# Editing a minibinder against a RelE/ParE family toxin

The surface this binder covers combines a helix face, a proline-containing loop and a neighbouring patch rich in arginine and lysine. It belongs to a type II toxin-antitoxin system RelE/ParE family toxin from Pseudomonadota, and the 93-residue minibinder meets it with four strands and their loops.

Target sequence: MSKKINIKNFRDEWLDDFFEFSIPHKKIPSDIQITLLRKLDIINAATTWKDLRSPPGNRYEELSGKLNGYSSIRVNKQYRLIFKWVNGKAEDLYLDPHKY

Starting binder: MEELYNRLMEAFKEYVESGEPPFMEIQMEGNWIFVDYIPGDNLIEIEIEKLEETGEFDVKVWDLGSGLPILLKRVITSSEDEVIEILADVVAQ

Here is the predicted structure of the unmutated complex.
């Protein structure tokens, strides 16, 4: 049975496999895996976008420009998660390198 | 904020320099210091905000291990020593 509740889908199958089955992947550095999983759990549990403002360290923001319609939360100083809210669920969710 | 940041980086150097649990990441951004503490398979996230009106530190400790953020502790203090003690207590758990 899928763990997905409020995550509908991922952009990359390897991130889906990581979330569902704890399968490692070369694009997920070992030192971020625990943090990444906890941030994914927060997105999966969120029922509205406002839930993502807590804790403040998520640094929730709605993106603009090329990413208009997408939102992000922080994983660590070098990575973020990017996704769209569509019908109350996170869609096209992916791990993005990002300098904070 | 820079003085507190430097003190935290030194006080928790062994965790900051570790590449595996238990480890920490500490990042300063404006009036904020963010601390992610990974003791094992959990994430404790600590935010320290320097309040503009008072110069005090608003320290929040969050447990992120259950999929819903749980606020464990909030302390407002003017003391950098107390901020360091809060983090030391978290690490000592």
């Amino acid at each position: 049975m899928s763990k997905k509740i409020n995550i509908k889908n991922f952009r990359d199958e390897w991130l889906d496999d990581f979330f569902e089955f704890s399968i490692p992947h070369k694009k997920i550095p070992s030192d971020i895996q625990i943090t990444l999983l906890r941030k994914l759990d927060i997105i999966n549990a969120a029922t509205t976008w406002k839930d993502l403002r807590s804790p403040p360290g998520n640094r929730y923001e709605e993106l603009s420009g090329k990413l208009n319609g997408y939102s992000s939360i922080r994983v660590n100083k070098q990575y973020r998660l990017i996704f769209k809210w569509v019908n109350g669920k996170a869609e096209d969710l992916y791990l993005d390198p990002h300098k904070y | 904020m820079e003085e507190l940041y430097n003190r935290l980086m030194e006080a928790f150097k062994e965790y900051v320099e570790s590449g595996e649990p238990p480890f920490m990441e500490i990042q300063m951004e404006g009036n904020w210091i963010f601390v992610d503490y990974i003791p094992g398979d959990n994430l404790i996230e600590i935010e320290i905000e320097k309040l503009e009106e008072t110069g005090e530190f608003d320290v929040k400790v969050w447990d992120l291990g259950s999929g819903l953020p749980i606020l464990l502790k909030r302390v407002i203090t003017s003391s950098e020593d107390e901020v360091i003690e809060i983090l030391a207590d978290v690490v000592a758990q």

All structures and binding effects here are computed, so however believable they look, none has been measured. Each round edits the incumbent, the best design so far. Residues belong to the binder unless marked as the target's.

## Round 1: I38->V and L43->D

I38 rests against target I34, and loop residue L43 against target T35 and R38. The variant underperforms badly in silico, with no reliable pose. Trimming one hydrophobic side chain and charging another probably weakens the helix contact.

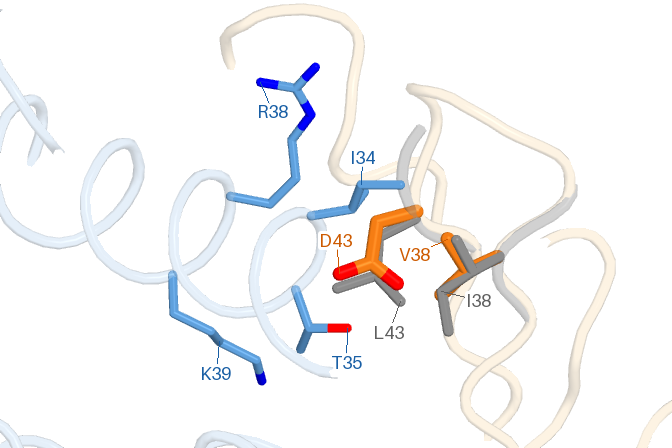
L43->D and I38->V overlaid on the earlier pose by target I34, T35, R38 and K39, with old side chains gray, new ones orange and target residues blue. The close-ups each come from a single predicted structure, whose polar contacts are dashed; the description keeps to bonds found in a majority of the models.

## Round 2: E29->G and I38->Y

E29, on strand 1, forms a salt bridge with target R59, while I38 touches target I34. In silico, this pair greatly underperforms. No dependable complex emerges; the lost charge or the bulky tyrosine could be responsible.

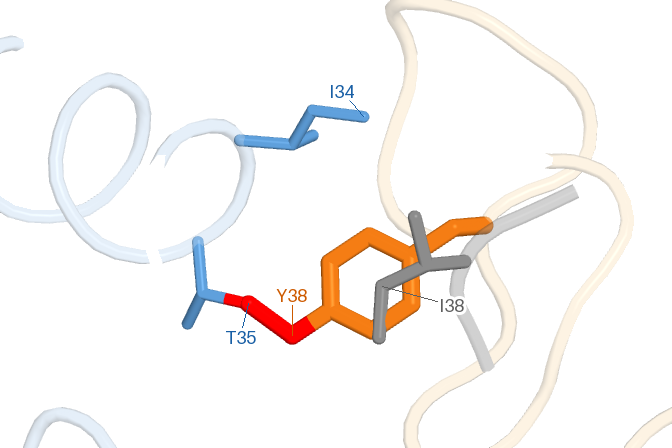
I38->Y beside target I34 and T35.

## Round 3: E29->Q, D36->Q and W62->L

E29 and D36 pair with target R59 and R74 respectively, and W62 covers target S54, P55 and P56. The result underperforms heavily in silico. Hydrogen bonds replace both salt bridges, and L62 reaches only target P55, suggesting losses in both charge pairing and packing.

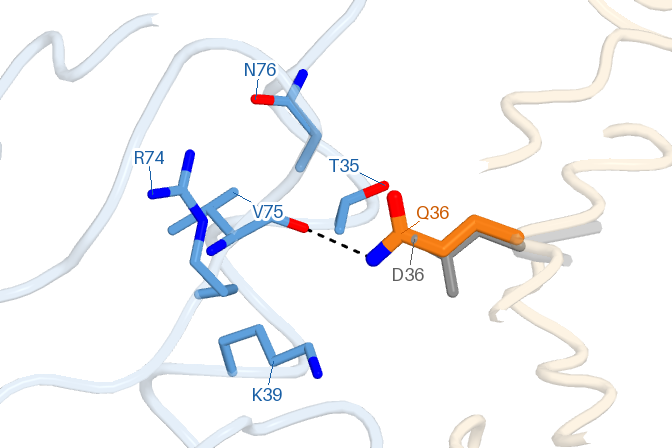
D36->Q near target R74, V75 and N76.

## Round 4: E25->I and G65->Q

E25, on strand 1, bridges to target R74 and touches target N76 and K77; loop residue G65 grazes target R38. This variant falls far behind in silico. Without a trustworthy pose, contacts cannot explain why.

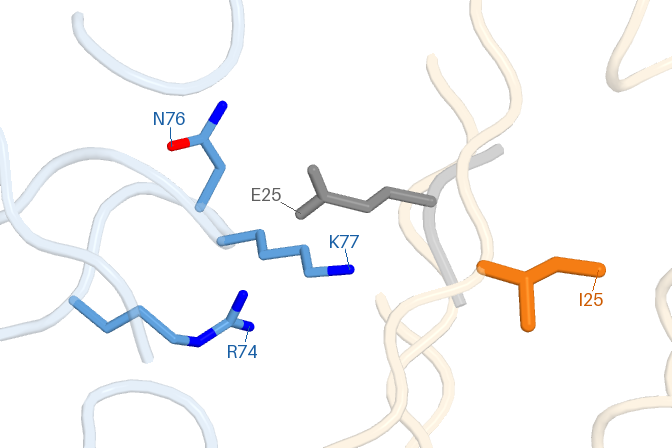
E25->I near target R74, N76 and K77.

## Round 5: E25->I and M28->K

The E25 bridge to target R74 is removed again, alongside an edit at M28, which has no lasting target contact. The combination outperforms the start in silico and becomes the incumbent.

I25 meets target D31, the K28 backbone hydrogen-bonds to target K77, and E29 adds a bridge to target R74. Q27 and E29 also bond to the backbone of target K77. Strand 1 seems to settle more favorably, though neither edit is tested alone.

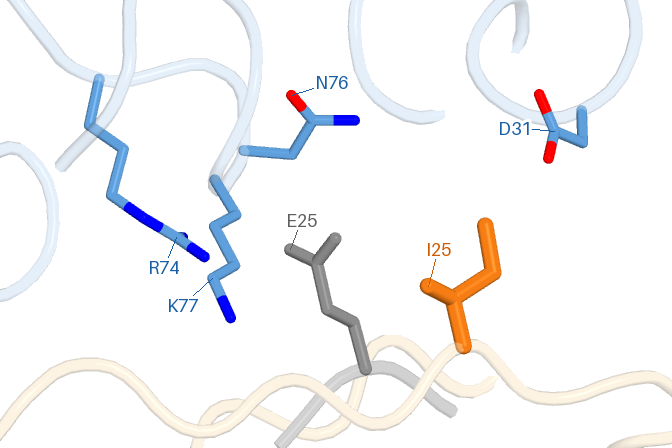
E25->I with target D31, R74, N76 and K77.

## Round 6: F23->V, G65->Y and G67->Y

All three make glancing contacts: F23 with target D31, G65 with target R38, and G67 with target D41, I42 and A45. Together the edits underperform severely in silico. Y67 lies against target D41 and A45, and the Y65 backbone bonds to target R38, but L64 loses target I42. The loop may need glycine's flexibility.

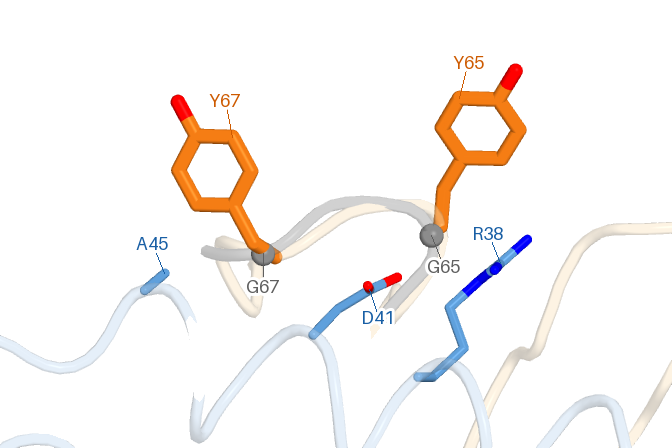
G67->Y and G65->Y by target R38, D41 and A45.

## Round 7: Q27->E and G65->Q

Q27 hydrogen-bonds to target R74, Q78 and the K77 backbone, while G65 skims target R38. The variant roughly ties in silico, so the incumbent stays. E27 gains a salt bridge to target R74, perhaps offset by K28 losing its backbone bond to target K77.

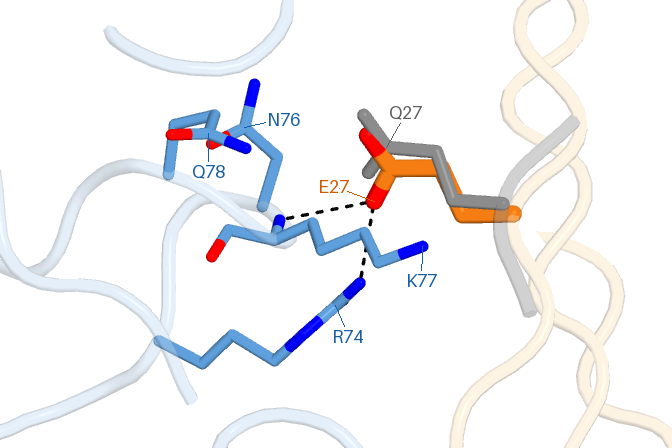
Q27->E among target R74, N76, K77 and Q78.

## Round 8: I25->H and E47->R

I25 touches target D31, and E47, on strand 3, bonds to the backbone of target G57. In silico the pair underperforms by a wide margin and cannot be placed confidently. Arginine may be too large or too positive for this site.

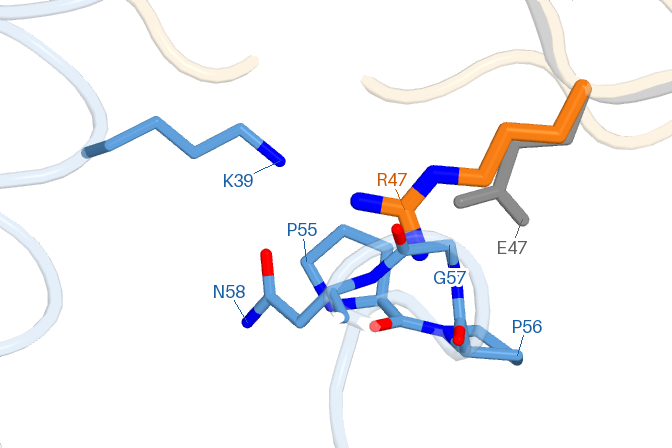
E47->R overlaid on the earlier pose near target K39, P56 and G57.

## Round 9: F34->L and L64->F

F34, on strand 2, lies over target G57 and R74; L64 sits against target I42 and P55. Swapping them underperforms sharply in silico, leaving no credible pose. Both remain hydrophobic, so shape probably matters at one or both sites.

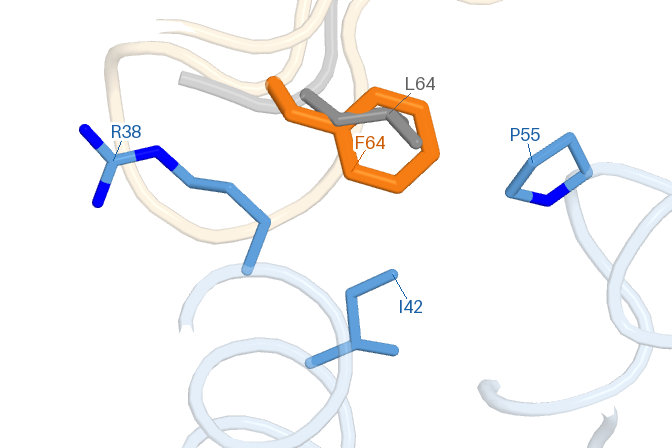
L64->F beside target R38, I42 and P55.

## Round 10: E29->D and E45->V

E29 bridges target R59 and R74, and E45, on strand 3, pairs with target K39. The incumbent far outperforms this variant in silico. Its placement is uncertain, but aspartate may lack the reach, and valine cannot form a salt bridge.

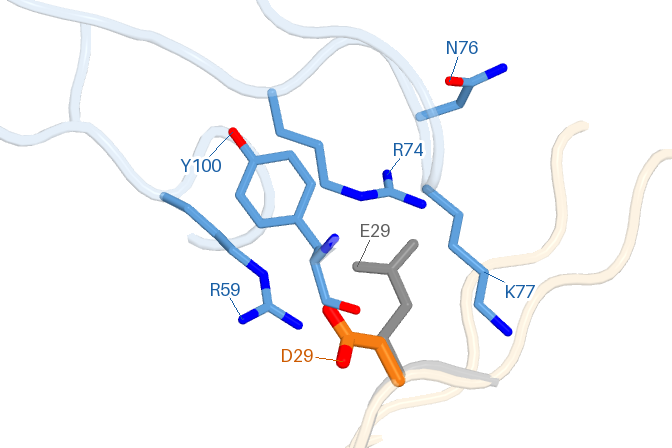
E29->D overlaid on the earlier pose near target R59, R74 and K77.

## Round 11: L64->Q and P69->M

Both loop residues contact target I42 and P55, and P69 also meets target S54. The edits underperform drastically in silico, with no settled pose. Added polarity and the loss of proline's rigidity plausibly disrupt this hydrophobic patch.

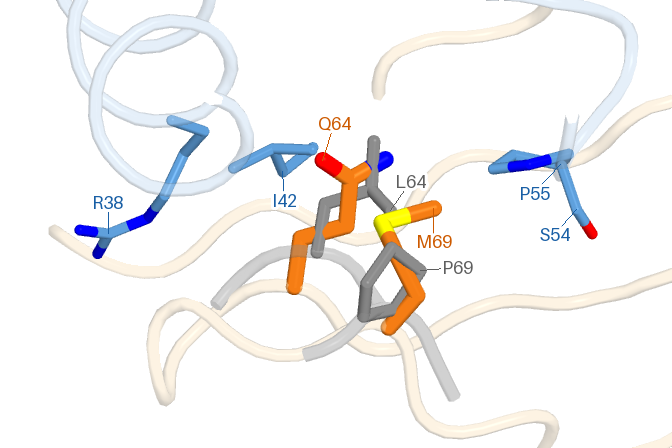
P69->M and L64->Q by target I42, S54 and P55.

## Round 12: E47->S and S66->K

E47 bonds to the backbone of target G57, while loop residue S66 has no consistent partner. This pair outperforms the incumbent in silico, and both edits carry forward.

S47, W32 and F34 now all touch target P56, and F34 regains target R59. K66 leans on target R38 despite their like charges. The smaller serine may let the sheet approach the target loop, although its effect is not isolated.

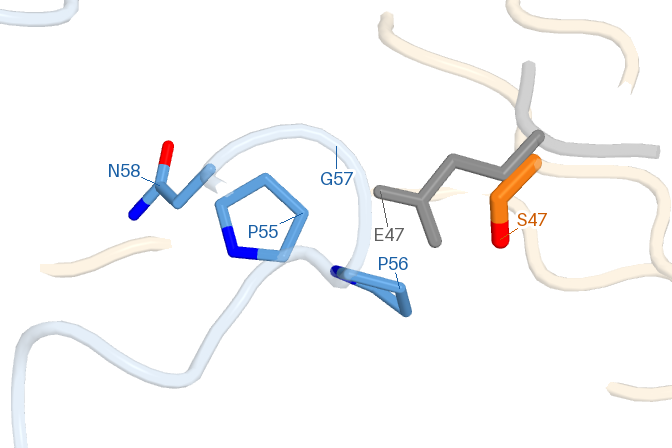
E47->S beside target P55, P56, G57 and N58.

## Round 13: F34->E and L68->V

F34 spans target P56, G57, R59 and R74, and loop residue L68 contacts target A45 and D51. In silico, the variant strongly underperforms. E34 bridges to target R59, but E29 loses that partner, and V68 only brushes target A45. A relocated salt bridge apparently cannot repay the lost packing.

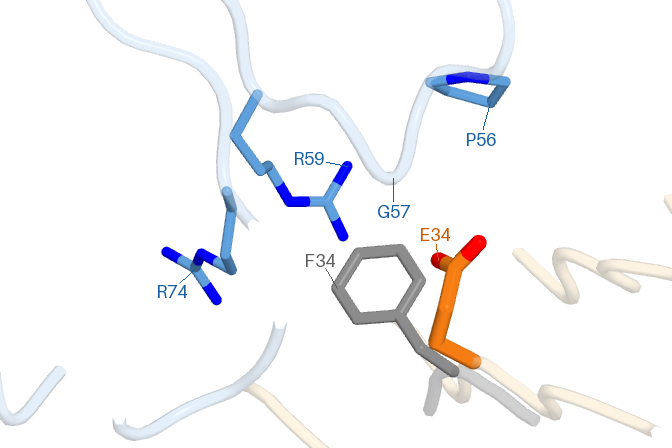
F34->E among target P56, G57, R59 and R74.

## Round 14: E29->Y and L64->M

E29 holds target R59 and R74, while L64 touches target I42 and P55. This design underperforms in silico. M64 keeps both contacts, and Y29 lies against target R59, K77 and Y100. The two missing salt bridges are a likely cost, along with Q27's lost bond to target R74.

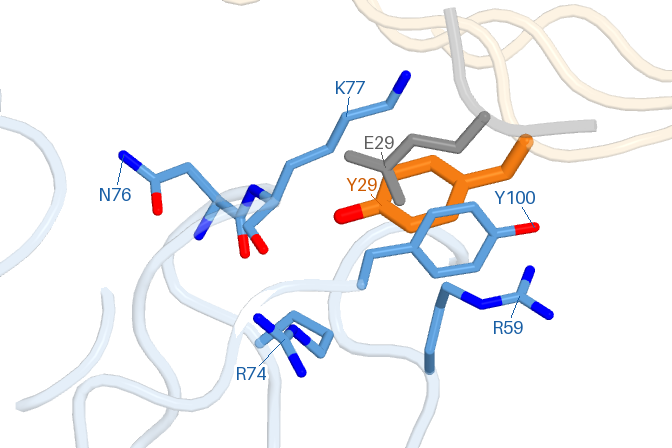
E29->Y with target R59, R74, K77 and Y100.

## Round 15: E29->D and G67->P

E29 pairs with the same two arginines, and G67 lightly contacts target D41, I42 and A45. The variant underperforms badly in silico and has no reliable pose. A shorter acid is again suspect, but proline could also distort the loop.

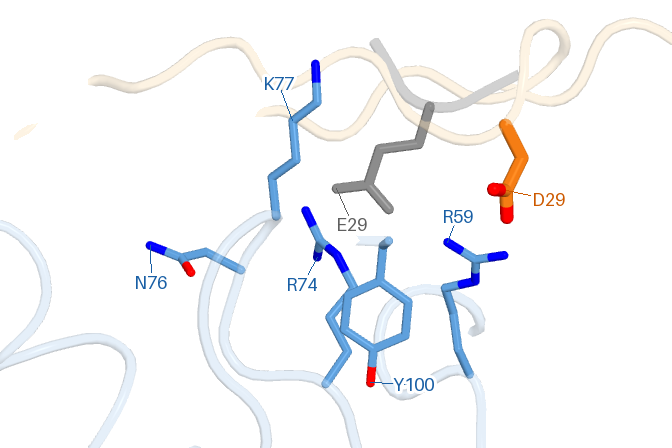
E29->D superimposed on the earlier pose by target R59, R74 and K77.

## Round 16: Q27->E, K60->Q and K66->R

Q27 hydrogen-bonds to target R74, K60 on strand 4 grazes target P56, and K66 presses against target R38. The trio outperforms in silico and becomes the incumbent.

E27 bridges to target R74, Q60 rests on target P56, and R66 has no persistent contact. Reduced repulsion from this basic surface may help. Q27->E only tied when paired with G65->Q, so it cannot be given sole credit.

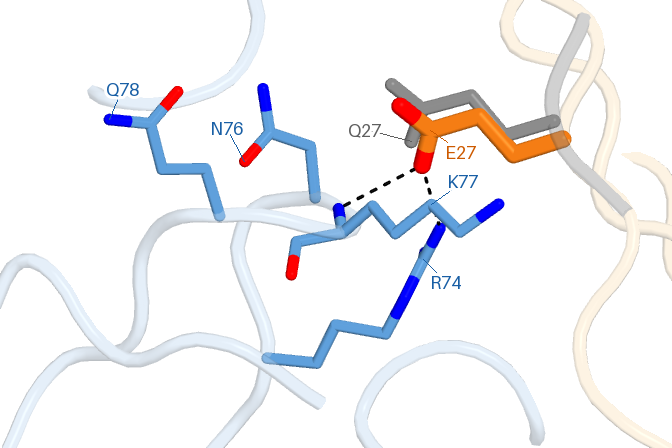
Q27->E beside target R74, N76, K77 and Q78.

## Round 17: E45->I and L64->Q

E45 pairs with target K39, and L64 covers target I42 and P55. In silico, these edits greatly underperform. I45 touches target P55 but gives up the salt bridge, Q64 trades target P55 for target R38, and R66 approaches target K3 and R38. Poorer charge matching and a more polar loop probably contribute.

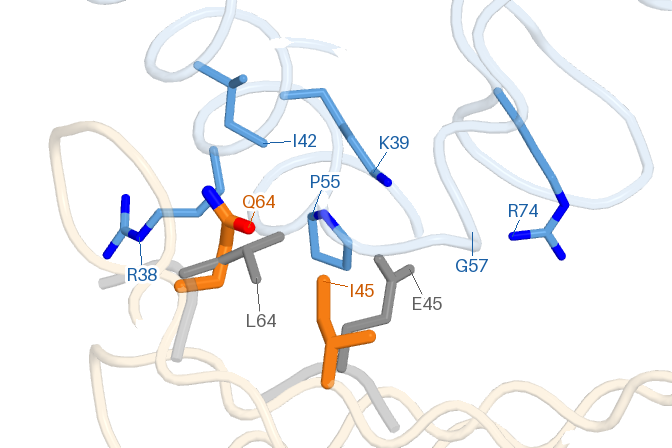
L64->Q and E45->I near target R38, K39, I42 and P55.

## The best design

The round 16 design ranks highest and far outperforms the start in silico. It carries E25->I, Q27->E, M28->K, E47->S, K60->Q and S66->R.

Its sequence: MEELYNRLMEAFKEYVESGEPPFMIIEKEGNWIFVDYIPGDNLIEISIEKLEETGEFDVQVWDLGRGLPILLKRVITSSEDEVIEILADVVAQ

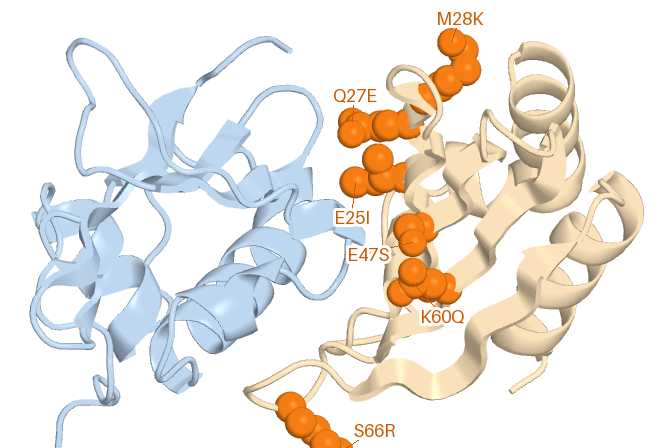
The whole complex, with the target pale blue, the binder pale orange and side chains that differ from the start as orange spheres.

## What this target wants

The predictions favor glutamates facing the basic residues: E27 at target R74, E29 at target R59 and R74, and E45 at target K39. Around target P55, P56 and G57, they favor aromatic W32, F34 and W62 beside small S47 and neutral Q60. Nonpolar I38, L43, L64, L68 and P69 cover the target's helix face and nearby residues.

Because edits came in groups, the warnings are inferences. The predictions argue against shortening or neutralizing E29, removing the charge of E45, putting arginine at 47, replacing the rings at 34 or 62, making 43 or 64 polar, and putting tyrosine or proline at 67.